# Substitutions in a minibinder against a Micrococcales nucleoside deaminase

The binder covers the N-terminal end of a nucleoside deaminase from Micrococcales, including its first helix and the neighbouring strands and loops. This surface mixes exposed backbone, hydrophobic side chains and charges of both signs. Nothing here has been made or tested in the laboratory, and all structures and outcomes are predictions.

Target sequence: MLREWTETGLAAALREAEDGVAEGGMPFGAAILHGGEVIALGRNRQVQRGDFLAHAETEAIRDCIERHGRVPEGAVLVATEGPCAMCAGAALITGVRSAIVGEVHHFAGHVSQLRTEGVHVEIVDDRACIDLVTRFRADHADLWARYSAG

Starting binder, 78 residues: NLSKEEFEKLYDEVEEAAEKLFEKSKNSDKKDEIQNLFRFFSPTDYFSYKKAKKEGNYDASVPEKIFKLLKEKEKELD

The binder's first helix lies against target Met1, Leu2, Arg3 and Trp5. Its second runs along the target's first helix and reaches the strand residues Ile100, His120 and Glu122. Each mutant is built on and compared with the reference, the best design so far.

## F47K

F47K scores far above the starting design. Binder Phe47, in the second helix, only rests against target Val124. Lysine keeps that contact, adds one with Ile123, hydrogen-bonds to the Ile123 backbone and forms a salt bridge with Glu122. The gain probably comes from pairing a greasy stem with a charged tip that suits this acidic patch. The mutant becomes the reference.

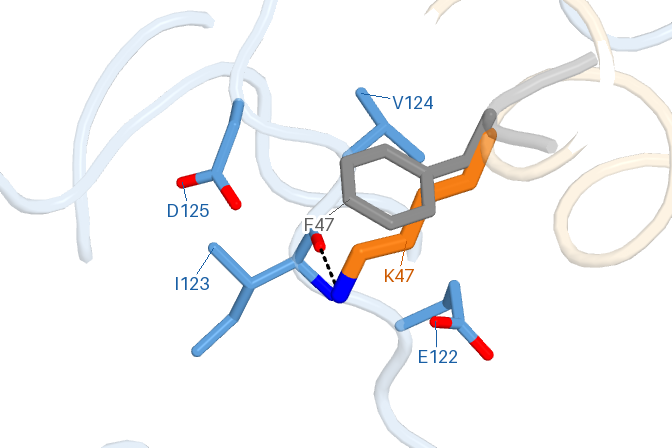
F47K beside target Glu122, Ile123, Val124 and Asp125, with the old side chain gray, the new one orange and target residues blue. Here and below, any dashes link polar atoms that lie close in one sampled model; the text follows the consensus of the predictions, so the two can differ.

## E19K/F41Y/Y49F

E19K/F41Y/Y49F underperforms badly in silico. In the reference, binder Glu19 touches target Met1, Phe41 meets Leu2 and Tyr49 lies against Arg3. The mutant reverses a charge, adds one hydroxyl and removes another, but it has no reliable pose to show which change matters.

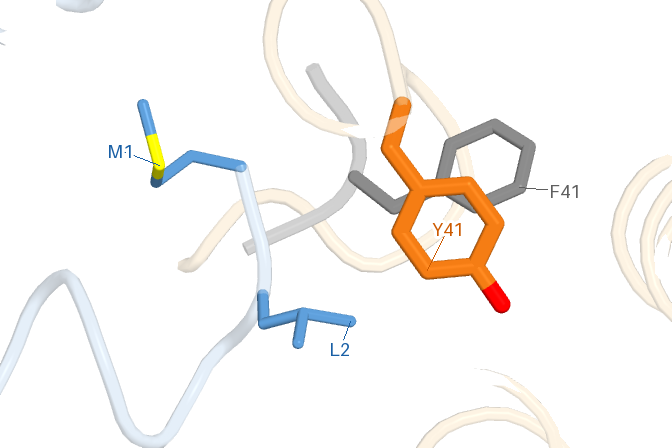
F41Y near target Met1 and Leu2.

## Y49K

Y49K alone is far inferior by the score, and the model cannot place it with confidence. The binder loses an aromatic ring that lies against target Arg3. A lysine there would put like charges together, a plausible cause of the drop.

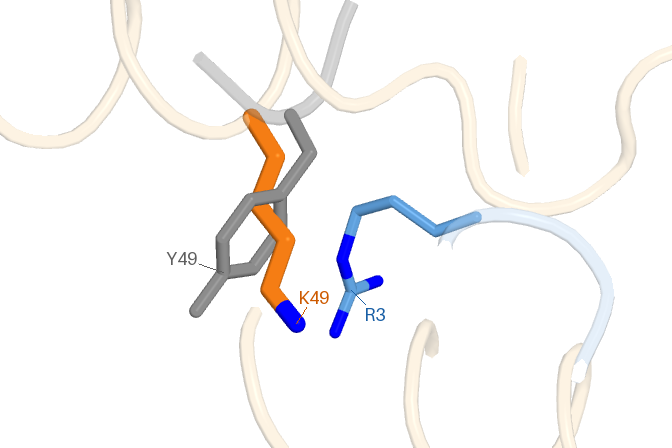
Y49K near target Arg3, with the mutant laid onto the earlier pose.

## E19P/F41L/I66V

E19P/F41L/I66V scores far below the reference, with no dependable binding mode. Proline may distort the binder's first helix where it meets target Met1. The other substitutions shrink Phe41, which contacts target Leu2, and third-helix Ile66, which only grazes it. Their effects cannot be separated.

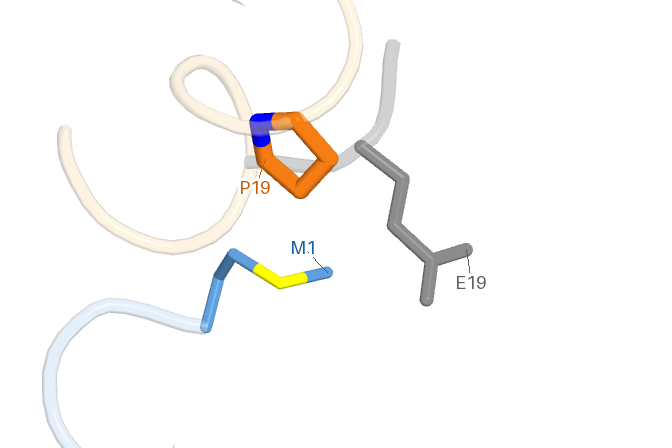
E19P beside target Met1.

## F22Y/F41R/Y46H

F22Y/F41R/Y46H is expected to reduce affinity sharply. Binder Phe22 normally covers target Met1 and Trp5, Phe41 meets Leu2, and Tyr46 spans Arg3, Thr6, Glu7, Leu10 and Val124 while hydrogen-bonding to Asp126. Every replacement is more polar, which may weaken this packing, though the mutant's pose is too uncertain to tell.

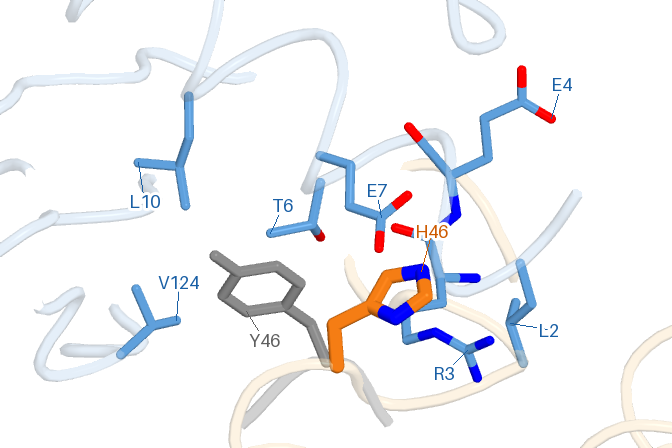
Y46H near target Arg3, Thr6, Glu7, Leu10 and Val124, laid onto the earlier pose.

## D45V

D45V outperforms the reference in silico and replaces it. Binder Asp45, in the second helix, touches target Leu2, whereas valine leans against Arg3. Binder Glu15 gains contact with Met1 and Ala18 with Leu2, although Ser42 loses its backbone hydrogen bond to Thr6. Removing a carboxylate from beside a leucine may let this region settle more snugly.

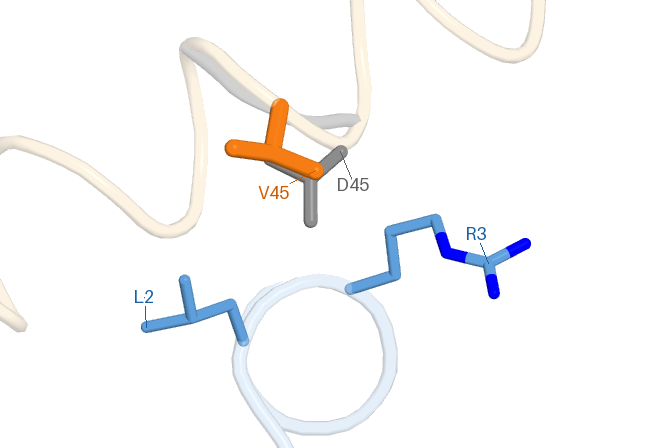
D45V with target Leu2 and Arg3.

## E19V/S42H/Y49W

E19V/S42H/Y49W falls far below the reference in score, and the pose shifts. Binder His42 still hydrogen-bonds to target Thr6 and reaches Glu122, but lacks serine's bonds to the Leu2 and Thr6 backbone. Trp49 extends from Arg3 to Glu4 and Glu7, while Val19 has no stable partner.

Binder Ala18 leaves Leu2, and Phe22 leaves Met1 and Trp5. Binder Glu8 now pairs with Arg3 but also approaches the like-charged Glu4. The new contacts apparently do not make up for the lost hydrophobic cover.

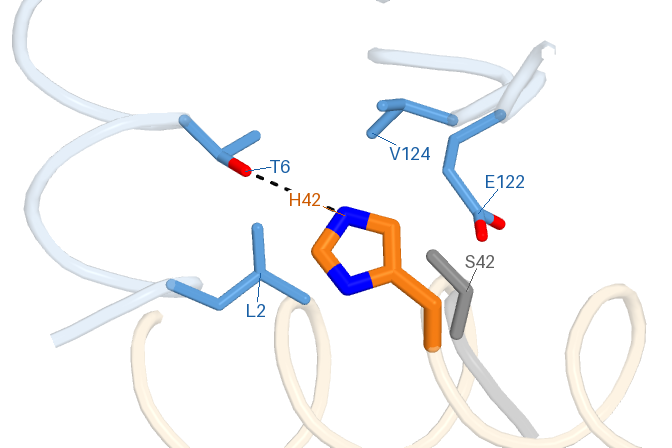
S42H near target Leu2, Thr6, Glu122 and Val124, with the old binder laid onto the new pose.

## Q35Y/S42I/P43Y

By the score, Q35Y/S42I/P43Y is far inferior, and its placement is unresolved. All three second-helix positions grow: Gln35 at the fringe of target His34 and Gly35, Ser42 against Leu2 and Thr6, and Pro43 against Ile100 and Glu122. Crowding is possible, and isoleucine cannot supply serine's side-chain hydrogen bonds.

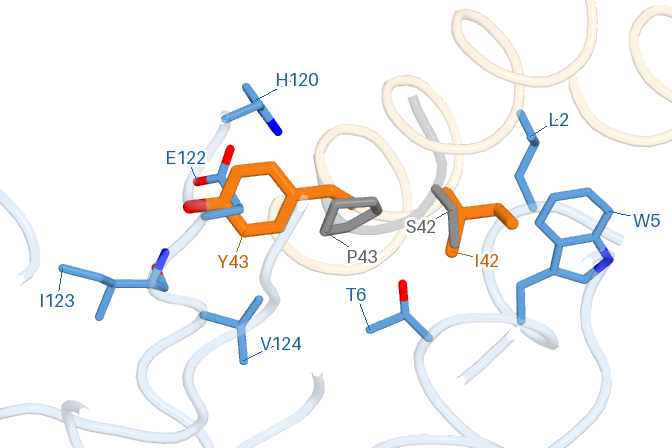
S42I and P43Y near target Leu2, Thr6, His120 and Glu122, laid onto the earlier pose.

## E19Y/Q35T/S42F

E19Y/Q35T/S42F also scores far below the reference and gives no trustworthy pose. It puts rings on the binder beside target Met1 and where Ser42 bonds to the target backbone, and shortens the peripheral Gln35. Losing the small hydroxyl side chain at 42 is a recurring suspect, but the accompanying substitutions prevent a firm assignment.

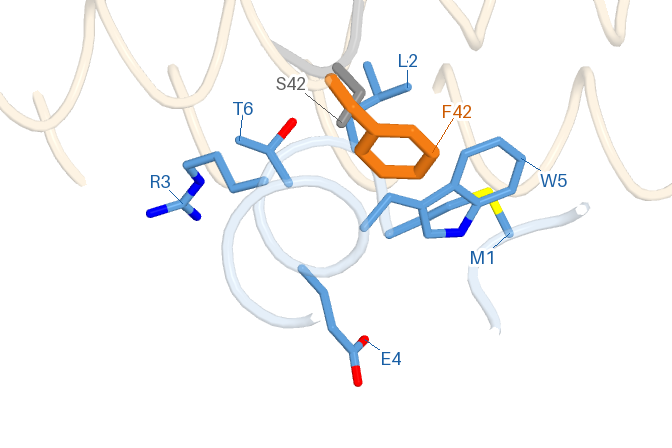
S42F beside target Met1 through Thr6, laid onto the earlier pose.

## E19L/R39M/F41R

For E19L/R39M/F41R, a large loss of affinity is predicted. Binder Leu19 keeps the contact with target Met1, and Met39 retains Val76 while trading Gly74 for Trp5. Arg41 finds no lasting partner where phenylalanine met Leu2. Binder Val45 now touches that leucine, but the missing ring, or the missing charge at 39, may count for more.

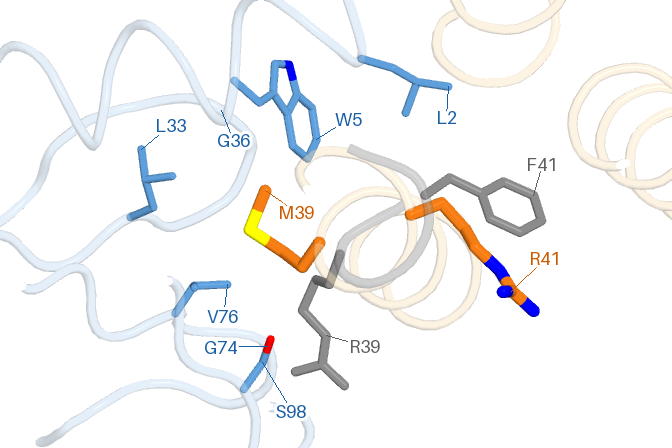
R39M and F41R near target Leu2, Trp5, Gly74, Val76 and Ser98.

## Y49W

Y49W alone scores level with the reference and is not kept. Tryptophan lies against target Arg3 as tyrosine does, and binder Asp12 adds a salt bridge to that arginine without evident benefit. Either ring seems adequate, which suggests that the loss in E19V/S42H/Y49W involves the other substitutions.

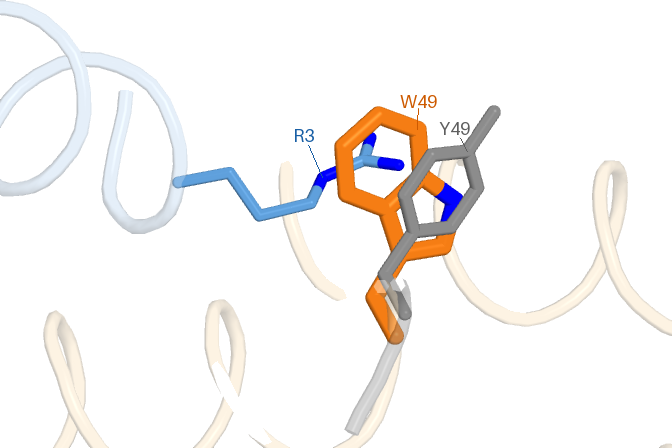
Y49W against target Arg3.

## F38W

F38W underperforms by a wide margin in silico. Binder Phe38, in the second helix, nestles among target Met1, Leu2 and Trp5. Tryptophan may be too bulky for that space, although no credible pose emerges to confirm a clash.

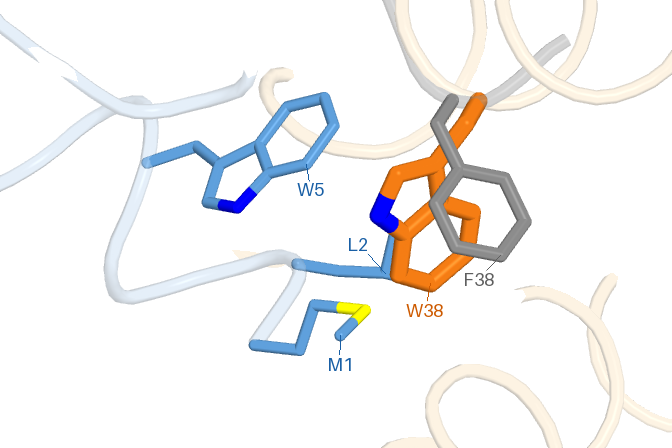
F38W near target Met1, Leu2 and Trp5, laid onto the earlier pose.

## Y46W

Y46W leaves the score essentially unchanged, so tyrosine stays. The larger binder ring covers the same target residues, Arg3, Thr6, Glu7, Leu10 and Val124, and also touches Asp126. Its hydrogen bond goes to Glu7 instead of Asp126. This broad patch appears to accept either aromatic.

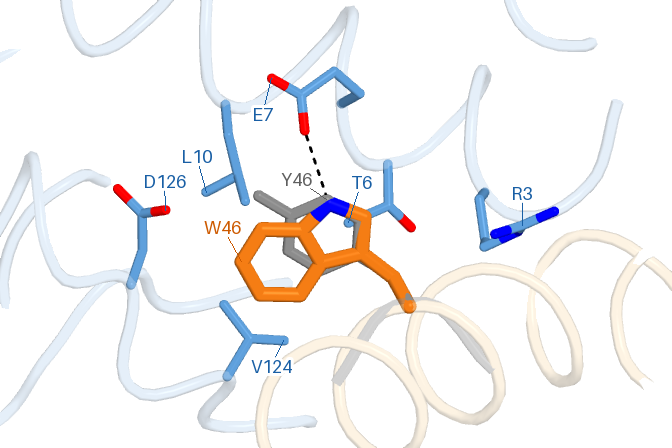
Y46W with target Arg3, Thr6, Glu7, Leu10, Val124 and Asp126.

## E15L

E15L is expected to reduce affinity greatly, and the complex is no longer confidently modelled. Binder Glu15, in the first helix, hydrogen-bonds to the backbone of target Met1, Leu2 and Arg3 and forms a salt bridge with Arg3. A carboxylate is well suited to the exposed amides at the start of a helix. Leucine offers neither interaction, which probably explains the loss.

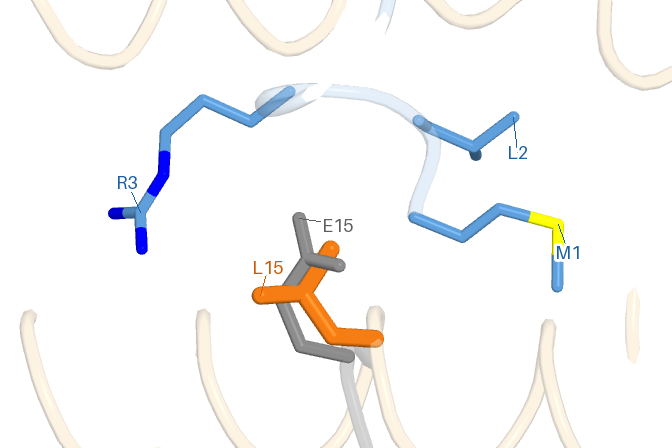
E15L beside target Met1, Leu2 and Arg3.

## P43S

P43S is neither superior nor inferior by the score and is set aside. Like proline, binder Ser43 touches target Ile100 and Glu122. Its backbone also hydrogen-bonds to Thr6, as does that of neighbouring Ser42, which gains contact with Trp5. These additions bring no clear gain, and either small residue seems to fit.

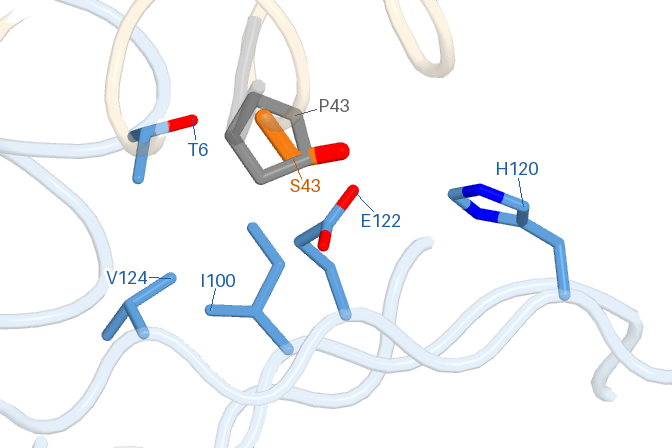
P43S near target Thr6, Ile100, His120, Glu122 and Val124.

## Q35L/F38L/F40P

Q35L/F38L/F40P scores above the reference and takes its place. Binder Gln35 only brushes target His34 and Gly35, whereas Leu35 settles against Trp5, His34 and Gly74. Leu38 keeps Leu2 and Trp5 but gives up Met1, and Pro40 touches His120 as phenylalanine does.

Binder Asp32 and Asn36 now reach target Glu73, the asparagine through a hydrogen bond. This end of the second helix may therefore seat better against the target's loop, but no single substitution can be credited.

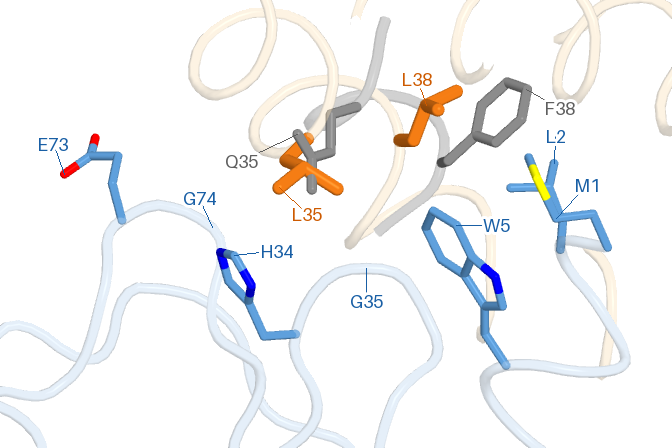
Q35L and F38L with target Leu2, Trp5, His34, Glu73 and Gly74.

## A18V/L38F/R39K

A18V/L38F/R39K is far inferior by the score. Binder Val18 still meets target Leu2, but the restored Phe38 only skims it and misses Trp5. Arg39 lies along Gly74, Val76, Arg97 and Ser98 and bonds to the Ala75 backbone. Lysine instead touches Trp5 and bonds to the Gly74 backbone.

The binder also loses the Asp32 contact and Asn36 hydrogen bond with Glu73, and Leu35 leaves His34. Looser seating here may outweigh a new salt bridge between binder Lys47 and target Asp125.

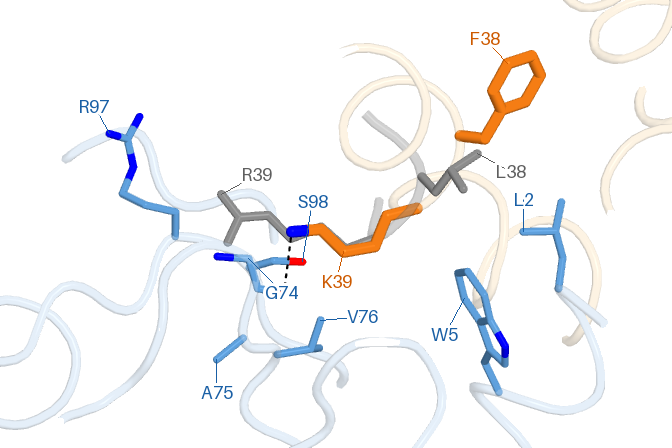
L38F and R39K near target Leu2, Trp5, Gly74, Ala75, Val76 and Arg97.

## S42D

S42D underperforms heavily in silico. Binder Ser42 hydrogen-bonds to the backbone of target Leu2 and Thr6 and to the Thr6 side chain. Aspartate keeps the Thr6 side-chain bond, but its backbone partners become Glu4, Trp5 and Thr6. Binder Glu15 loses its bond to the Arg3 backbone, and Phe22 leaves Trp5.

Although still well supplied with hydrogen bonds, aspartate may be costly to bury and may disturb its neighbours. Together with the histidine, isoleucine and phenylalanine mutants, this suggests a site fitted to a small, neutral hydroxyl.

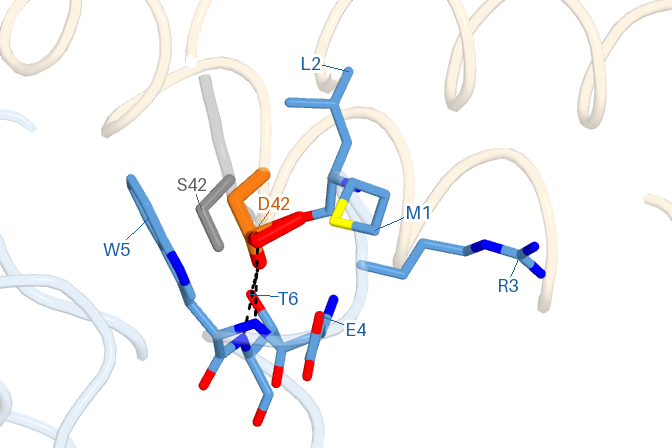
S42D beside target Met1 through Thr6.

## D12I

D12I scores far below the reference, without a convincing pose. Binder Asp12, in the first helix, makes only marginal contact with target Arg3, so the contacts do not explain a loss this large. Longer-range attraction to the arginine may contribute.

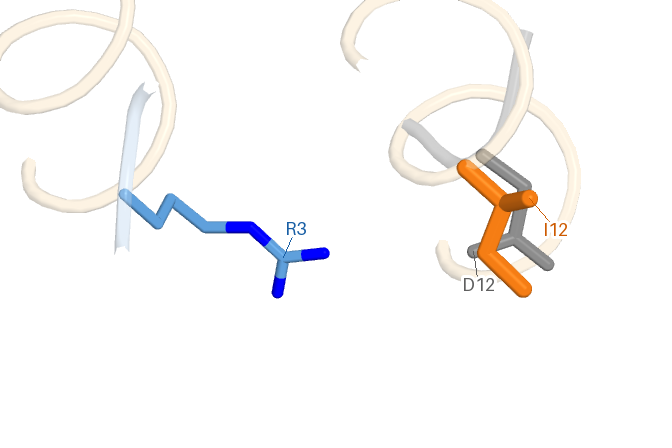
D12I near target Arg3, laid onto the earlier pose.

## The final design

The best design is Q35L/F38L/F40P/D45V/F47K. It scores far above the starting binder, and its interface is predicted with confidence.

Final sequence: NLSKEEFEKLYDEVEEAAEKLFEKSKNSDKKDEILNLLRPFSPTVYKSYKKAKKEGNYDASVPEKIFKLLKEKEKELD

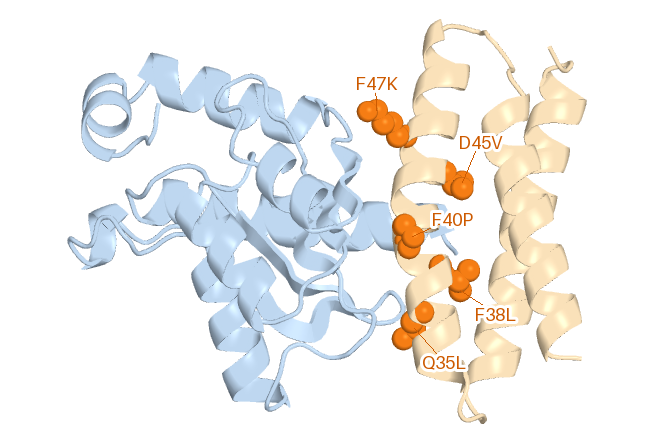
The final complex, with the target pale blue, the binder pale orange and side chains that differ from the start as orange spheres.

## What the predictions favor

At the target's N-terminus, the predictions favor a carboxylate at binder position 15 and serine at 42 to engage the backbone. Hydrophobic side chains surround them: Ala18, Phe22, Leu35, Leu38 and Phe41 cover target Met1, Leu2 and Trp5. Target Arg3 is best flanked by valine at 45 and tyrosine or tryptophan at 49, with Asp12 retained nearby.

Further along, binder position 46 suits tyrosine or tryptophan, 43 suits proline or serine, and 47 favors lysine, which reaches target Glu122 and the Ile123 backbone. Asn36 and Arg39 engage the loop around target Glu73, and Pro40 meets His120. Support for Leu35, Leu38, Pro40 and keeping Arg39 and Phe41 comes only from combined substitutions.

The clearest things to avoid in the binder are isoleucine at 12, leucine at 15, tryptophan at 38, aspartate at 42 and lysine at 49. Bulky residues at 42 and arginine at 41 are also suspect, though they appear only alongside other changes.